Reading a nanobody interface on a poplar dirigent protein

The target is a dirigent protein from Populus, possibly one domain of it. The binder is a nanobody, a single antibody domain that usually grips its target through three loops, CDR1, CDR2 and CDR3.

Target sequence: MAQPLHHYVLPLLLLALSFKATSTSTHNSHGLKSLHFTLYQQEAINKTVYLIVKGVTGPDVSPSASPFGSLFVNQDLLTISPNSSSKVVGVAEGVAITSSLDGLTNIVMEKITLELKHYKGSVSVLGTAHNIEVFDLPVVGGTGDFMFVQGYIKPSLVTFENPNIVYKIEFHLYWPSYVANHFSHSDRSSTLNGV
Starting binder sequence: EVKLVESGGGLVQPGGSLRLSCAASGSLRSFLAVGWYRQTPGKQRDLVADINSFDVISYGDSVKGRFTISRDNTKNTVYLQMNSLKPEDTAVYYCYGAKQFSGPYWGQGTQVTVSS

A model of the two together, with the target as the first chain:
Amino acid sequence: MAQPLHHYVLPLLLLALSFKATSTSTHNSHGLKSLHFTLYQQEAINKTVYLIVKGVTGPDVSPSASPFGSLFVNQDLLTISPNSSSKVVGVAEGVAITSSLDGLTNIVMEKITLELKHYKGSVSVLGTAHNIEVFDLPVVGGTGDFMFVQGYIKPSLVTFENPNIVYKIEFHLYWPSYVANHFSHSDRSSTLNGV
Amino acid sequence: EVKLVESGGGLVQPGGSLRLSCAASGSLRSFLAVGWYRQTPGKQRDLVADINSFDVISYGDSVKGRFTISRDNTKNTVYLQMNSLKPEDTAVYYCYGAKQFSGPYWGQGTQVTVSS
Repeated sequence: MAQPLHHYVLPLLLLALSFKATSTSTHNSHGLKSLHFTLYQQEAINKTVYLIVKGVTGPDVSPSASPFGSLFVNQDLLTISPNSSSKVVGVAEGVAITSSLDGLTNIVMEKITLELKHYKGSVSVLGTAHNIEVFDLPVVGGTGDFMFVQGYIKPSLVTFENPNIVYKIEFHLYWPSYVANHFSHSDRSSTLNGV
Repeated sequence: EVKLVESGGGLVQPGGSLRLSCAASGSLRSFLAVGWYRQTPGKQRDLVADINSFDVISYGDSVKGRFTISRDNTKNTVYLQMNSLKPEDTAVYYCYGAKQFSGPYWGQGTQVTVSS
């Protein structure tokens, strides 16, 4: 076992990353539960994402994928790897509307239903996506095992070849300390933190 | 590395026609939108026409009904058919391509001159 590449990554890979989407659940100094994992969103133009309302044109509209006022709706599968035939563990259902006159920013609302080994429920996001710059989408809540969840997701592009688009979705999820403390007396909080 | 190369510009009489071409070095299917802007000296670039990944086409108001954008994904080429040309269409015409999570890409431009 004397390979240099092996030594660089072994401690972390052996500890946590052999599972699909499973990351280490951590507990910081303030009692906060956190969950971090990555999934892949499989999107197909005119199959799982549709342009519903054509945006406006005019002298102040810059070149972009979507003019101001464009409305999109999607229902995309989430997989454990970039390969579209890998295991499906969720569905993202959402809308986006191009909300800037330059066409570069969109308001996004999305419900992400998840069936992970220890977590079942949904995570909802509402925020701004940027066509050029890196962005985060804040988590505004969840259901089921994600009740009271906060945090953000970080989307990035893996591949874009019309009609197929693959996004990498990093989930950075946190629960307020009152969730852990509130359920400590009943010992009935297993659905919220997977214990 | 994205490269866009325009061709087909030149001198034309009012009422005449030209066809511009823009060859992409890679797949047109990798762009969110492709199209044409034009610029006269001292002014900002103005939209002429574009076509997005959903095949939705937009035209600038001053060219609507006279210009037609199209693309050929097998040749990785975008076209602009310009009919009923007017002196005010005189400009440098730029091909562009927009990609997700990267900036717009521009060609070097081709001059179109409509002189009476």

Residues are numbered sequentially along each chain. Structures and outcomes alike are computed: a prediction model, not a laboratory assay, decides every verdict.

The site on the target mixes greasy and polar surface. V49, Y50, L51 and F72 form one patch, and F135, S156 and L157 lie in another region, with N131 nearby. E161 and N162 add a charge and polar groups, while P63 and A65 sit on a loop. In the starting model, binder F54 (CDR2) covers the first patch and F101 (CDR3) the second. S27 and R29 (CDR1) meet E161 and N162, and Q100 (CDR3) hydrogen-bonds to Y167. Each step mutates the current lead, the best design so far.

1. Q: In terms of binding, is the variant with A to F at position 33 (CDR1) and G to R at position 103 (CDR3) an improvement or a regression over the current lead? A: A regression, by the model's prediction, so the lead stays. A33 and G103 only graze target A65 and I132, and their replacements find no steady partner at all. The binder shifts, and F101 loses its backbone-to-backbone hydrogen bond with N131. Perhaps the two larger side chains are hard to accommodate.

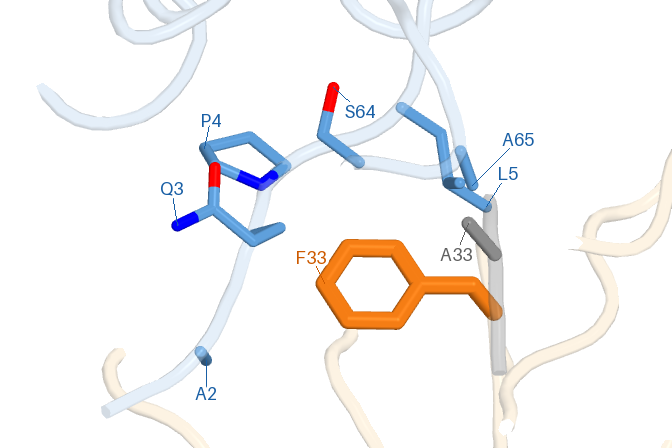
A to F at position 33, near target residues S64 and A65, with the old side chain in gray, the new one in orange and the target's residues in blue. Dashes in these pictures mark polar contacts in a single prediction; a bond that most other predictions lack is treated as absent in the text.

2. Q: Would S to Y at position 30 (CDR1) with F to W at position 101 (CDR3) help or hurt the interaction with the target? A: Hurt, and badly, according to the prediction; the lead is unchanged. S30 lightly touches F160 and E161, while F101 lies against F135, S156 and L157. With both mutations, the model finds no interface it trusts. Both new side chains are bulkier, so crowding is a plausible reason.

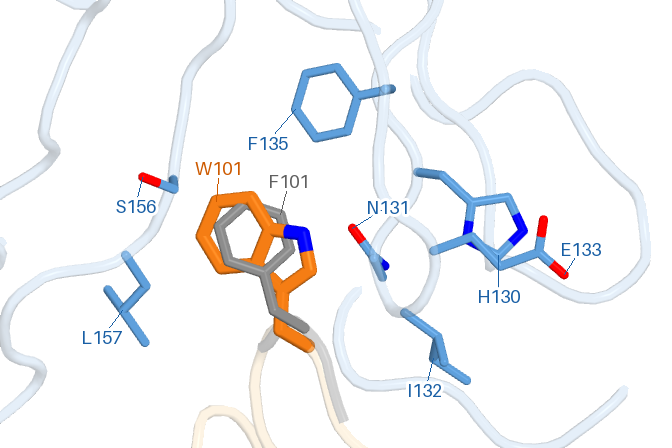
F to W at position 101, near target residues N131, F135, S156 and L157.

3. Q: Could you kindly say whether, after N to F at position 52 (CDR2) and Q to I at position 100 (CDR3), the binder attaches to the target better than before? A: No, it is predicted to attach far less well, and the lead stays. N52's side chain hydrogen-bonds to the backbone of A65, and Q100 bonds to Y167 and rests against it. The variant has no reliable placement. Neither new side chain can hydrogen-bond, which may be part of the cost.

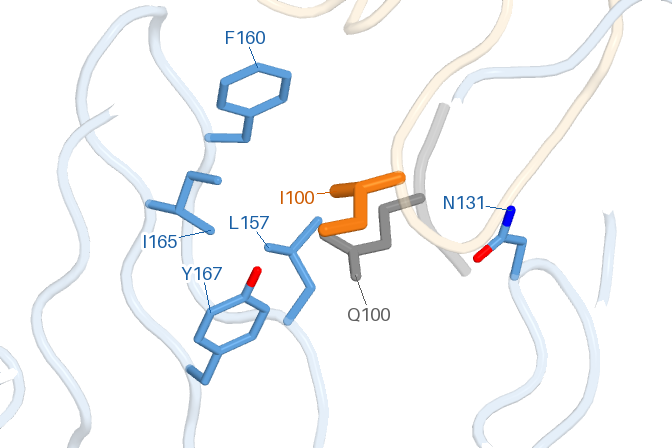
Q to I at position 100, near target residues L157, F160 and Y167.

4. Q: I'm curious, and would appreciate your insight: does F to R at position 54 (CDR2) with F to L at position 101 (CDR3) leave the target bound more firmly than the current lead does? A: No, far less firmly, the model predicts, and the lead holds. F54 covers I45, V49, Y50, L51 and F72; F101 covers the F135 and L157 region. Once both change, no dependable interface is found. Arginine's charge probably suits the greasy patch under position 54 poorly.

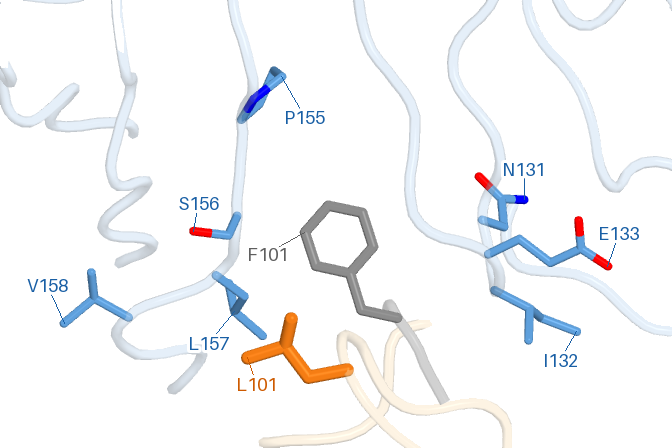
F to L at position 101, laid onto the earlier design's pose, near target residues N131, S156 and L157.

5. Q: Is the pair F to Y at position 31 and L to I at position 32, both in CDR1, harmful or helpful? A: Helpful, apparently, in the model's ranking, and this design becomes the current lead. Y31 still only brushes F160, as F31 did, but I32 now rests firmly against F160 where L32 merely touched it. The pose shifts, and binder P104 gains contact with P63. Nonpolar I32 plausibly suits aromatic F160, though the two mutations cannot be separated.

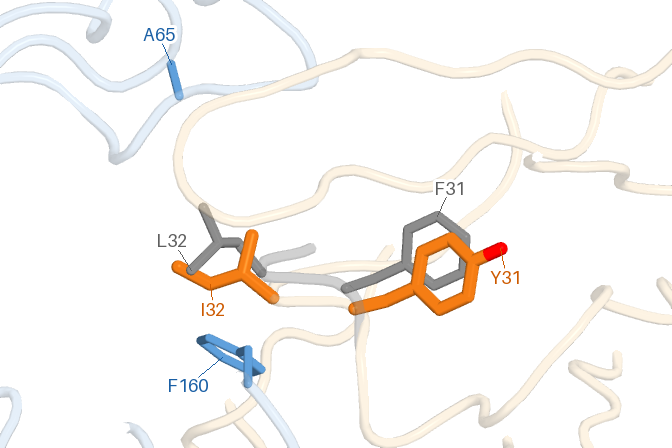
F to Y at position 31 and L to I at position 32, near target residues A65 and F160.

6. Q: In terms of binding, is the variant with Y to V at position 31 (CDR1) and S to Y at position 102 (CDR3) an improvement or a regression over the current lead? A: A regression, and a large one by prediction; the lead stays. V31 still skims F160, and Y102 still skims S64, N131 and I132, just as S102 did. In CDR2, V56 even gains contact with L51, and I57 a backbone hydrogen bond to K54. The contacts do not explain the drop.

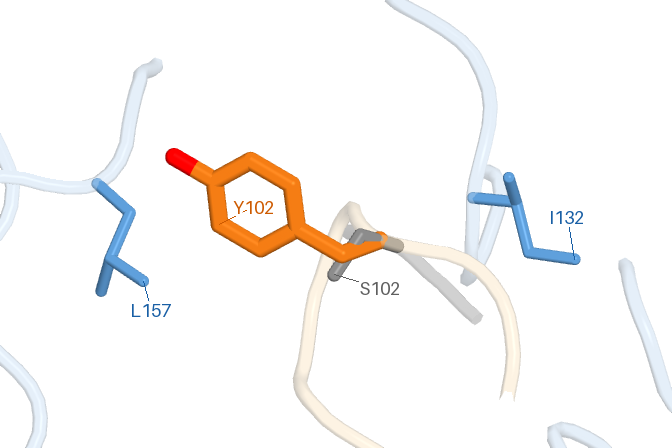
S to Y at position 102, near target residues I132 and L157.

7. Q: Would N to E at position 52 (CDR2) with F to W at position 101 (CDR3) help or hurt the interaction with the target? A: Hurt, again by a wide margin in the prediction, so the lead stays. N52 has no steady partner in this lead, and E52 just reaches Y8. W101 keeps F101's contacts and adds more, including N131, I132, P155 being retained, and a side-chain hydrogen bond to the backbone of H130. More contact does not mean a better ranking here, and the contacts offer no reason.

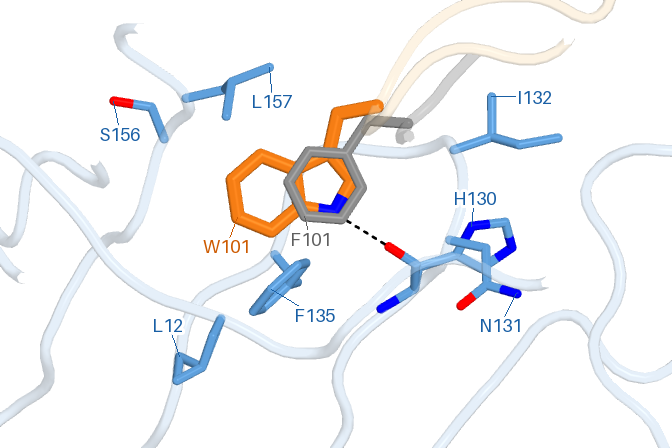
F to W at position 101, near target residues H130, I132, F135 and L157.

8. Q: Could you say whether, after S to V at position 53 and V to Y at position 56, both in CDR2, the binder attaches to the target better than before? A: No, about as before, the model expects, and the lead is kept. S53 gives up its backbone hydrogen bond to N162, but V53 lies against I45, F160 and N162. Y56 keeps V56's contact with K54, adds L51 and hydrogen-bonds to L51's backbone. The losses and gains may simply offset each other.

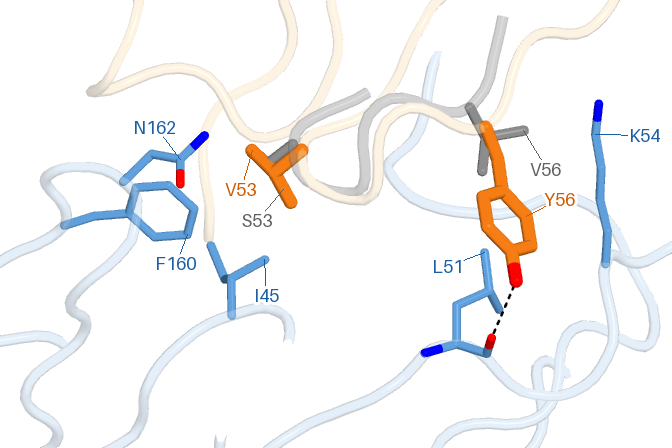
S to V at position 53 and V to Y at position 56, near target residues I45, L51, K54, F160 and N162.

9. Q: I'd value your view: does S to L at position 30 with Y to S at position 31, both in CDR1, leave the target bound more firmly than the current lead does? A: No, far less firmly, by prediction, and the lead remains. S30 lightly touches F160 and E161, and Y31 touches F160. After the change, the model cannot settle on an interface. Serine's lack of an aromatic ring beside F160 may matter, but the pair hides which mutation does the damage.

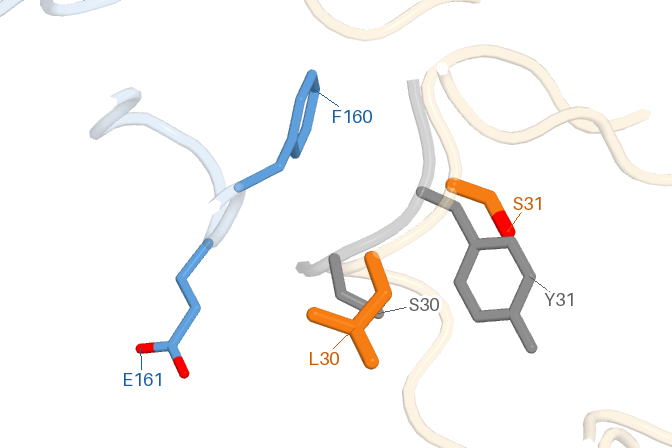
S to L at position 30 and Y to S at position 31, near target residues F160 and E161.

10. Q: Is the pair S to D at position 27 and R to Y at position 29, both in CDR1, harmful or helpful? A: Harmful, apparently, and severely so in the model's ranking; the lead stays. S27 hydrogen-bonds to E161. R29 lies along E161 and N162 and shares a backbone-to-backbone hydrogen bond with N162. The variant yields no convincing interface. Adding a negative charge and removing a positive one beside negative E161 likely makes this corner unfavorable.

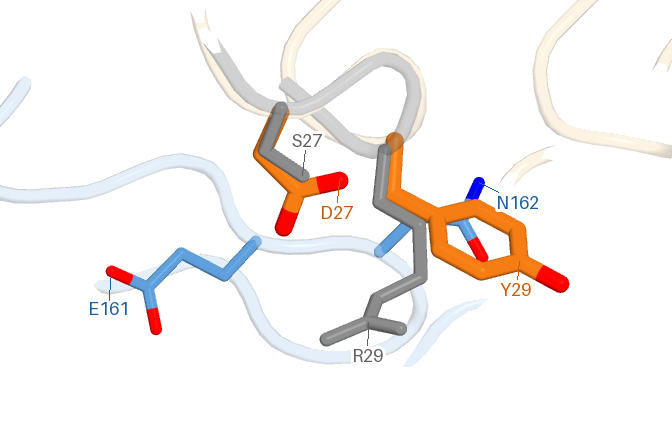
S to D at position 27 and R to Y at position 29, near target residues E161 and N162.

11. Q: In terms of binding, is the variant with R to L at position 29 (CDR1) and F to V at position 54 (CDR2) an improvement or a regression over the current lead? A: A regression, predicted to be large, so nothing is carried forward. R29 sits by E161 and N162, and F54 spreads over I45, V49, Y50, L51 and F72. With both replaced, the predicted interface is no longer credible. Leucine lacks arginine's charge and valine is smaller than phenylalanine, so both sites may suffer.

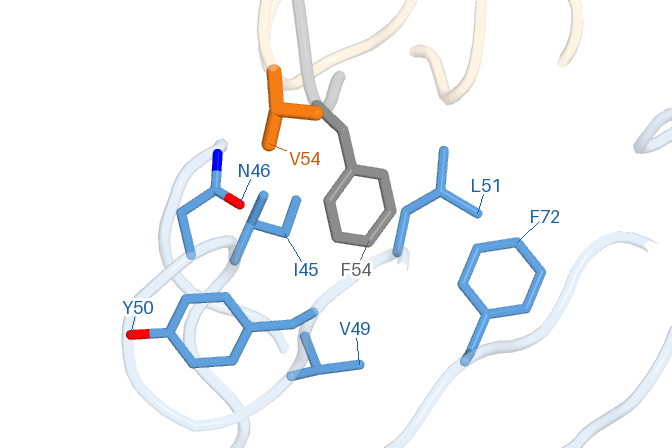
F to V at position 54, laid onto the earlier design's pose, near target residues V49, Y50, L51 and F72.

12. Q: Would R to K at position 29 with S to V at position 30, both in CDR1, help or hurt the interaction with the target? A: Hurt, by a large predicted margin, and the lead holds. K29 keeps R29's contacts with E161 and N162, and V30 still touches F160 lightly. But the pose shifts: S27 loses its hydrogen bond to E161, and Y96 and P104 leave P63. I32 and A33 gain A65. Nonpolar V30 may suit this polar corner less well than serine.

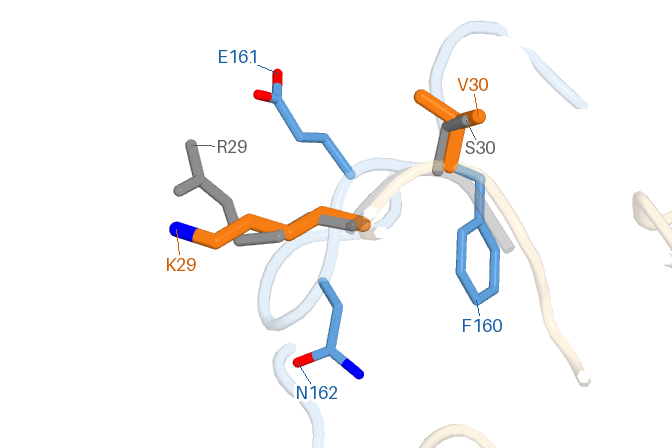
R to K at position 29 and S to V at position 30, near target residues F160, E161 and N162.

13. Q: Could you tell me whether, after S to A at position 53 (CDR2) and P to E at position 104 (CDR3), the binder attaches to the target better than before? A: Yes, it is predicted to attach better, and this design becomes the current lead. A53 keeps the hydrogen bond to N162, which comes from the binder's backbone, so serine's hydroxyl may be dispensable. E104 gives up P63 and lies against I132 as the pose shifts. The contacts do not say why glutamate would be preferred, or which mutation matters more.

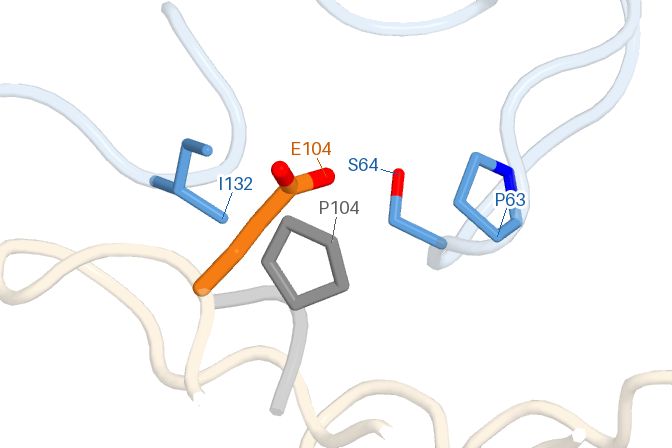
P to E at position 104, near target residues P63, S64 and I132.

14. Q: I wonder, and would welcome your insight: does N to Q at position 52 (CDR2) with F to L at position 101 (CDR3) leave the target bound more firmly than the current lead does? A: No, far less firmly, the model predicts; the lead stays. Position 52 has no steady partner before or after. F101 now covers V134, F135, P155, S156, L157 and Y167, whereas L101 keeps only I132. Q100 also loses F160 and Y167, although R29 gains a salt bridge with E161. Leucine probably fills the space less well than phenylalanine.

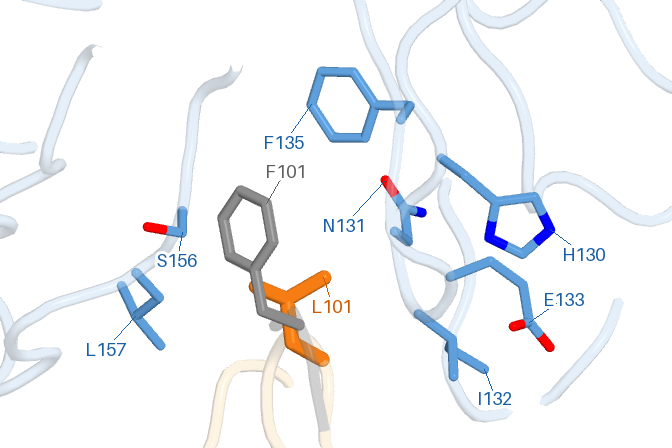
F to L at position 101, near target residues N131, I132, F135 and L157.

15. Q: Is the pair F to Y at position 54 (CDR2) and F to Y at position 101 (CDR3) harmful or helpful? A: Harmful, apparently, by a plain margin in the prediction, and the lead is kept. Y54 holds all of F54's contacts and adds L10. Y101, however, leaves F101's partners for L15, with a backbone-to-backbone hydrogen bond to N131, and Q100 no longer rests against Y167. Tyrosine's polar hydroxyl may be unwelcome in the greasy surroundings of position 101.

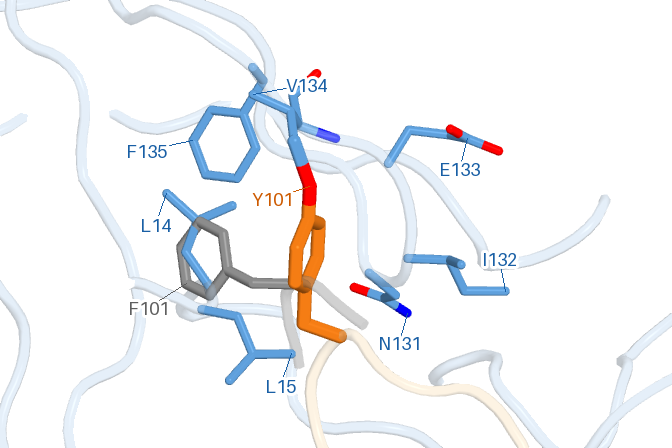
F to Y at position 101, near target residues L15, N131, V134 and F135.

16. Q: In terms of binding, is the variant with S to R at position 27 (CDR1) and F to L at position 101 (CDR3) an improvement or a regression over the current lead? A: A regression, the model predicts, and the lead stays. R27 does form a salt bridge with E161, replacing S27's hydrogen bond. Meanwhile, L101 touches only L157 and loses the backbone-to-backbone hydrogen bond that F101 makes with I132. The smaller leucine likely gives up more than the new charge pair returns.

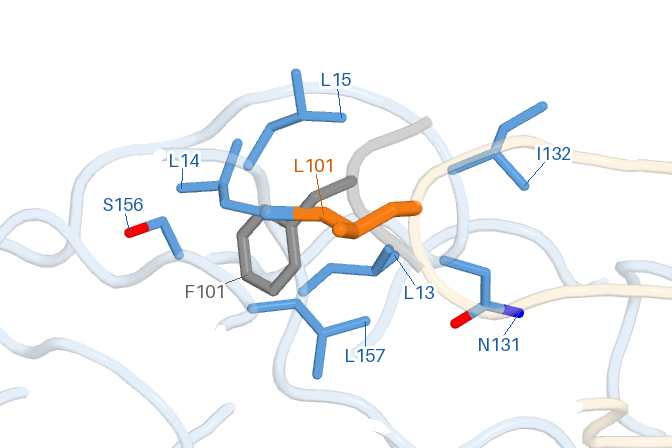
F to L at position 101, near target residues I132, S156 and L157.

17. Q: Would R to K at position 29 with A to W at position 33, both in CDR1, help or hurt the interaction with the target? A: Hurt, and heavily, by prediction; the lead is unchanged. K29 stays against E161 and N162 but loses the side-chain hydrogen bond that R29 makes to N162's backbone. W33 gains the target's A65, L104 and N131, while Q100 loses F160. Tryptophan's bulk may disturb the fit, though the pairing leaves this open.

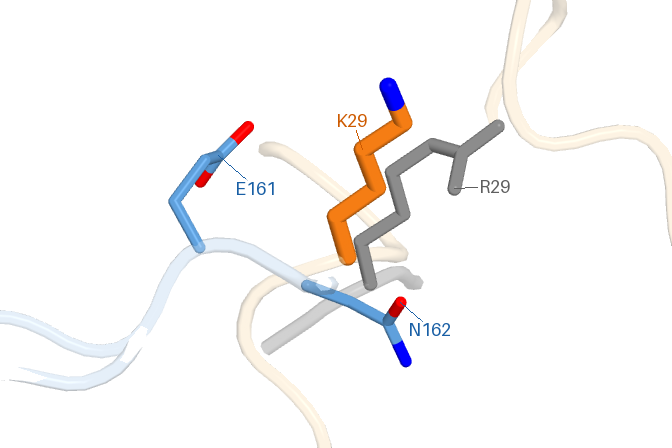
R to K at position 29, near target residues E161 and N162.

18. Q: Could you say whether, after F to H at position 54 (CDR2) and Y to W at position 96 (CDR3), the binder attaches to the target better than before? A: No, it is expected to attach far less well, and the lead stays. F54 still covers I45, V49, Y50, L51 and F72, while Y96 rests on P63 and its side chain hydrogen-bonds to P63's backbone. The variant has no trustworthy interface. Histidine is more polar than phenylalanine, a likely mismatch for the greasy patch.

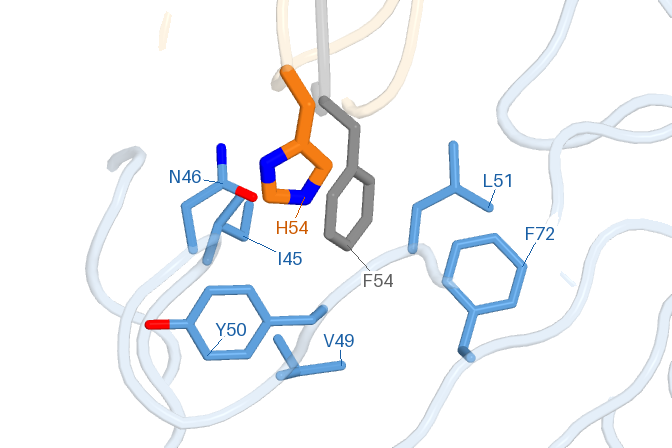
F to H at position 54, laid onto the earlier design's pose, near target residues V49, Y50, L51 and F72.

The steps end here, and the overall best is the design from step 13. It carries Y31, I32, A53 and E104, and is predicted to be far better than the start.

Final binder sequence: EVKLVESGGGLVQPGGSLRLSCAASGSLRSYIAVGWYRQTPGKQRDLVADINAFDVISYGDSVKGRFTISRDNTKNTVYLQMNSLKPEDTAVYYCYGAKQFSGEYWGQGTQVTVSS

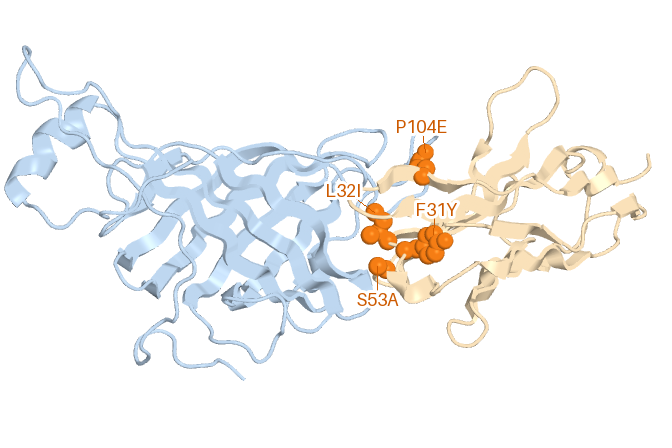
The whole final complex, with the target in pale blue, the binder in pale orange and the side chains that differ from the start as orange spheres.

What does this target want from a binder? Every step changes two residues, so each lesson below is what the predictions favor, not proof about a single position.

Two phenylalanines appear to carry the interface. Position 54 favors a large, nonpolar aromatic over V49, Y50, L51 and F72: arginine, valine and histidine all appear in variants that fall far behind, and tyrosine in one that falls behind. Position 101 favors phenylalanine too. Leucine, tyrosine and tryptophan each appear only in losing variants, even when tryptophan makes more contacts.

Beside E161 and N162, the predictions favor arginine at position 29 and a small polar serine at positions 27 and 30. Avoid adding negative charge there; a new positive charge at position 27 does not rescue a variant that also loses F101. Q100, which can hydrogen-bond to Y167, and Y96, beside P63, are best kept, though each is tested only once.

Positions 31 and 32 do well as tyrosine and isoleucine near F160. Position 33 favors a small alanine over phenylalanine or tryptophan. Position 53 tolerates change, with alanine in an improved design and valine in an equal one. Glutamate at position 104 belongs to the best design, for reasons the contacts leave unclear. Above all, count contacts with caution: several variants gain them and still rank lower.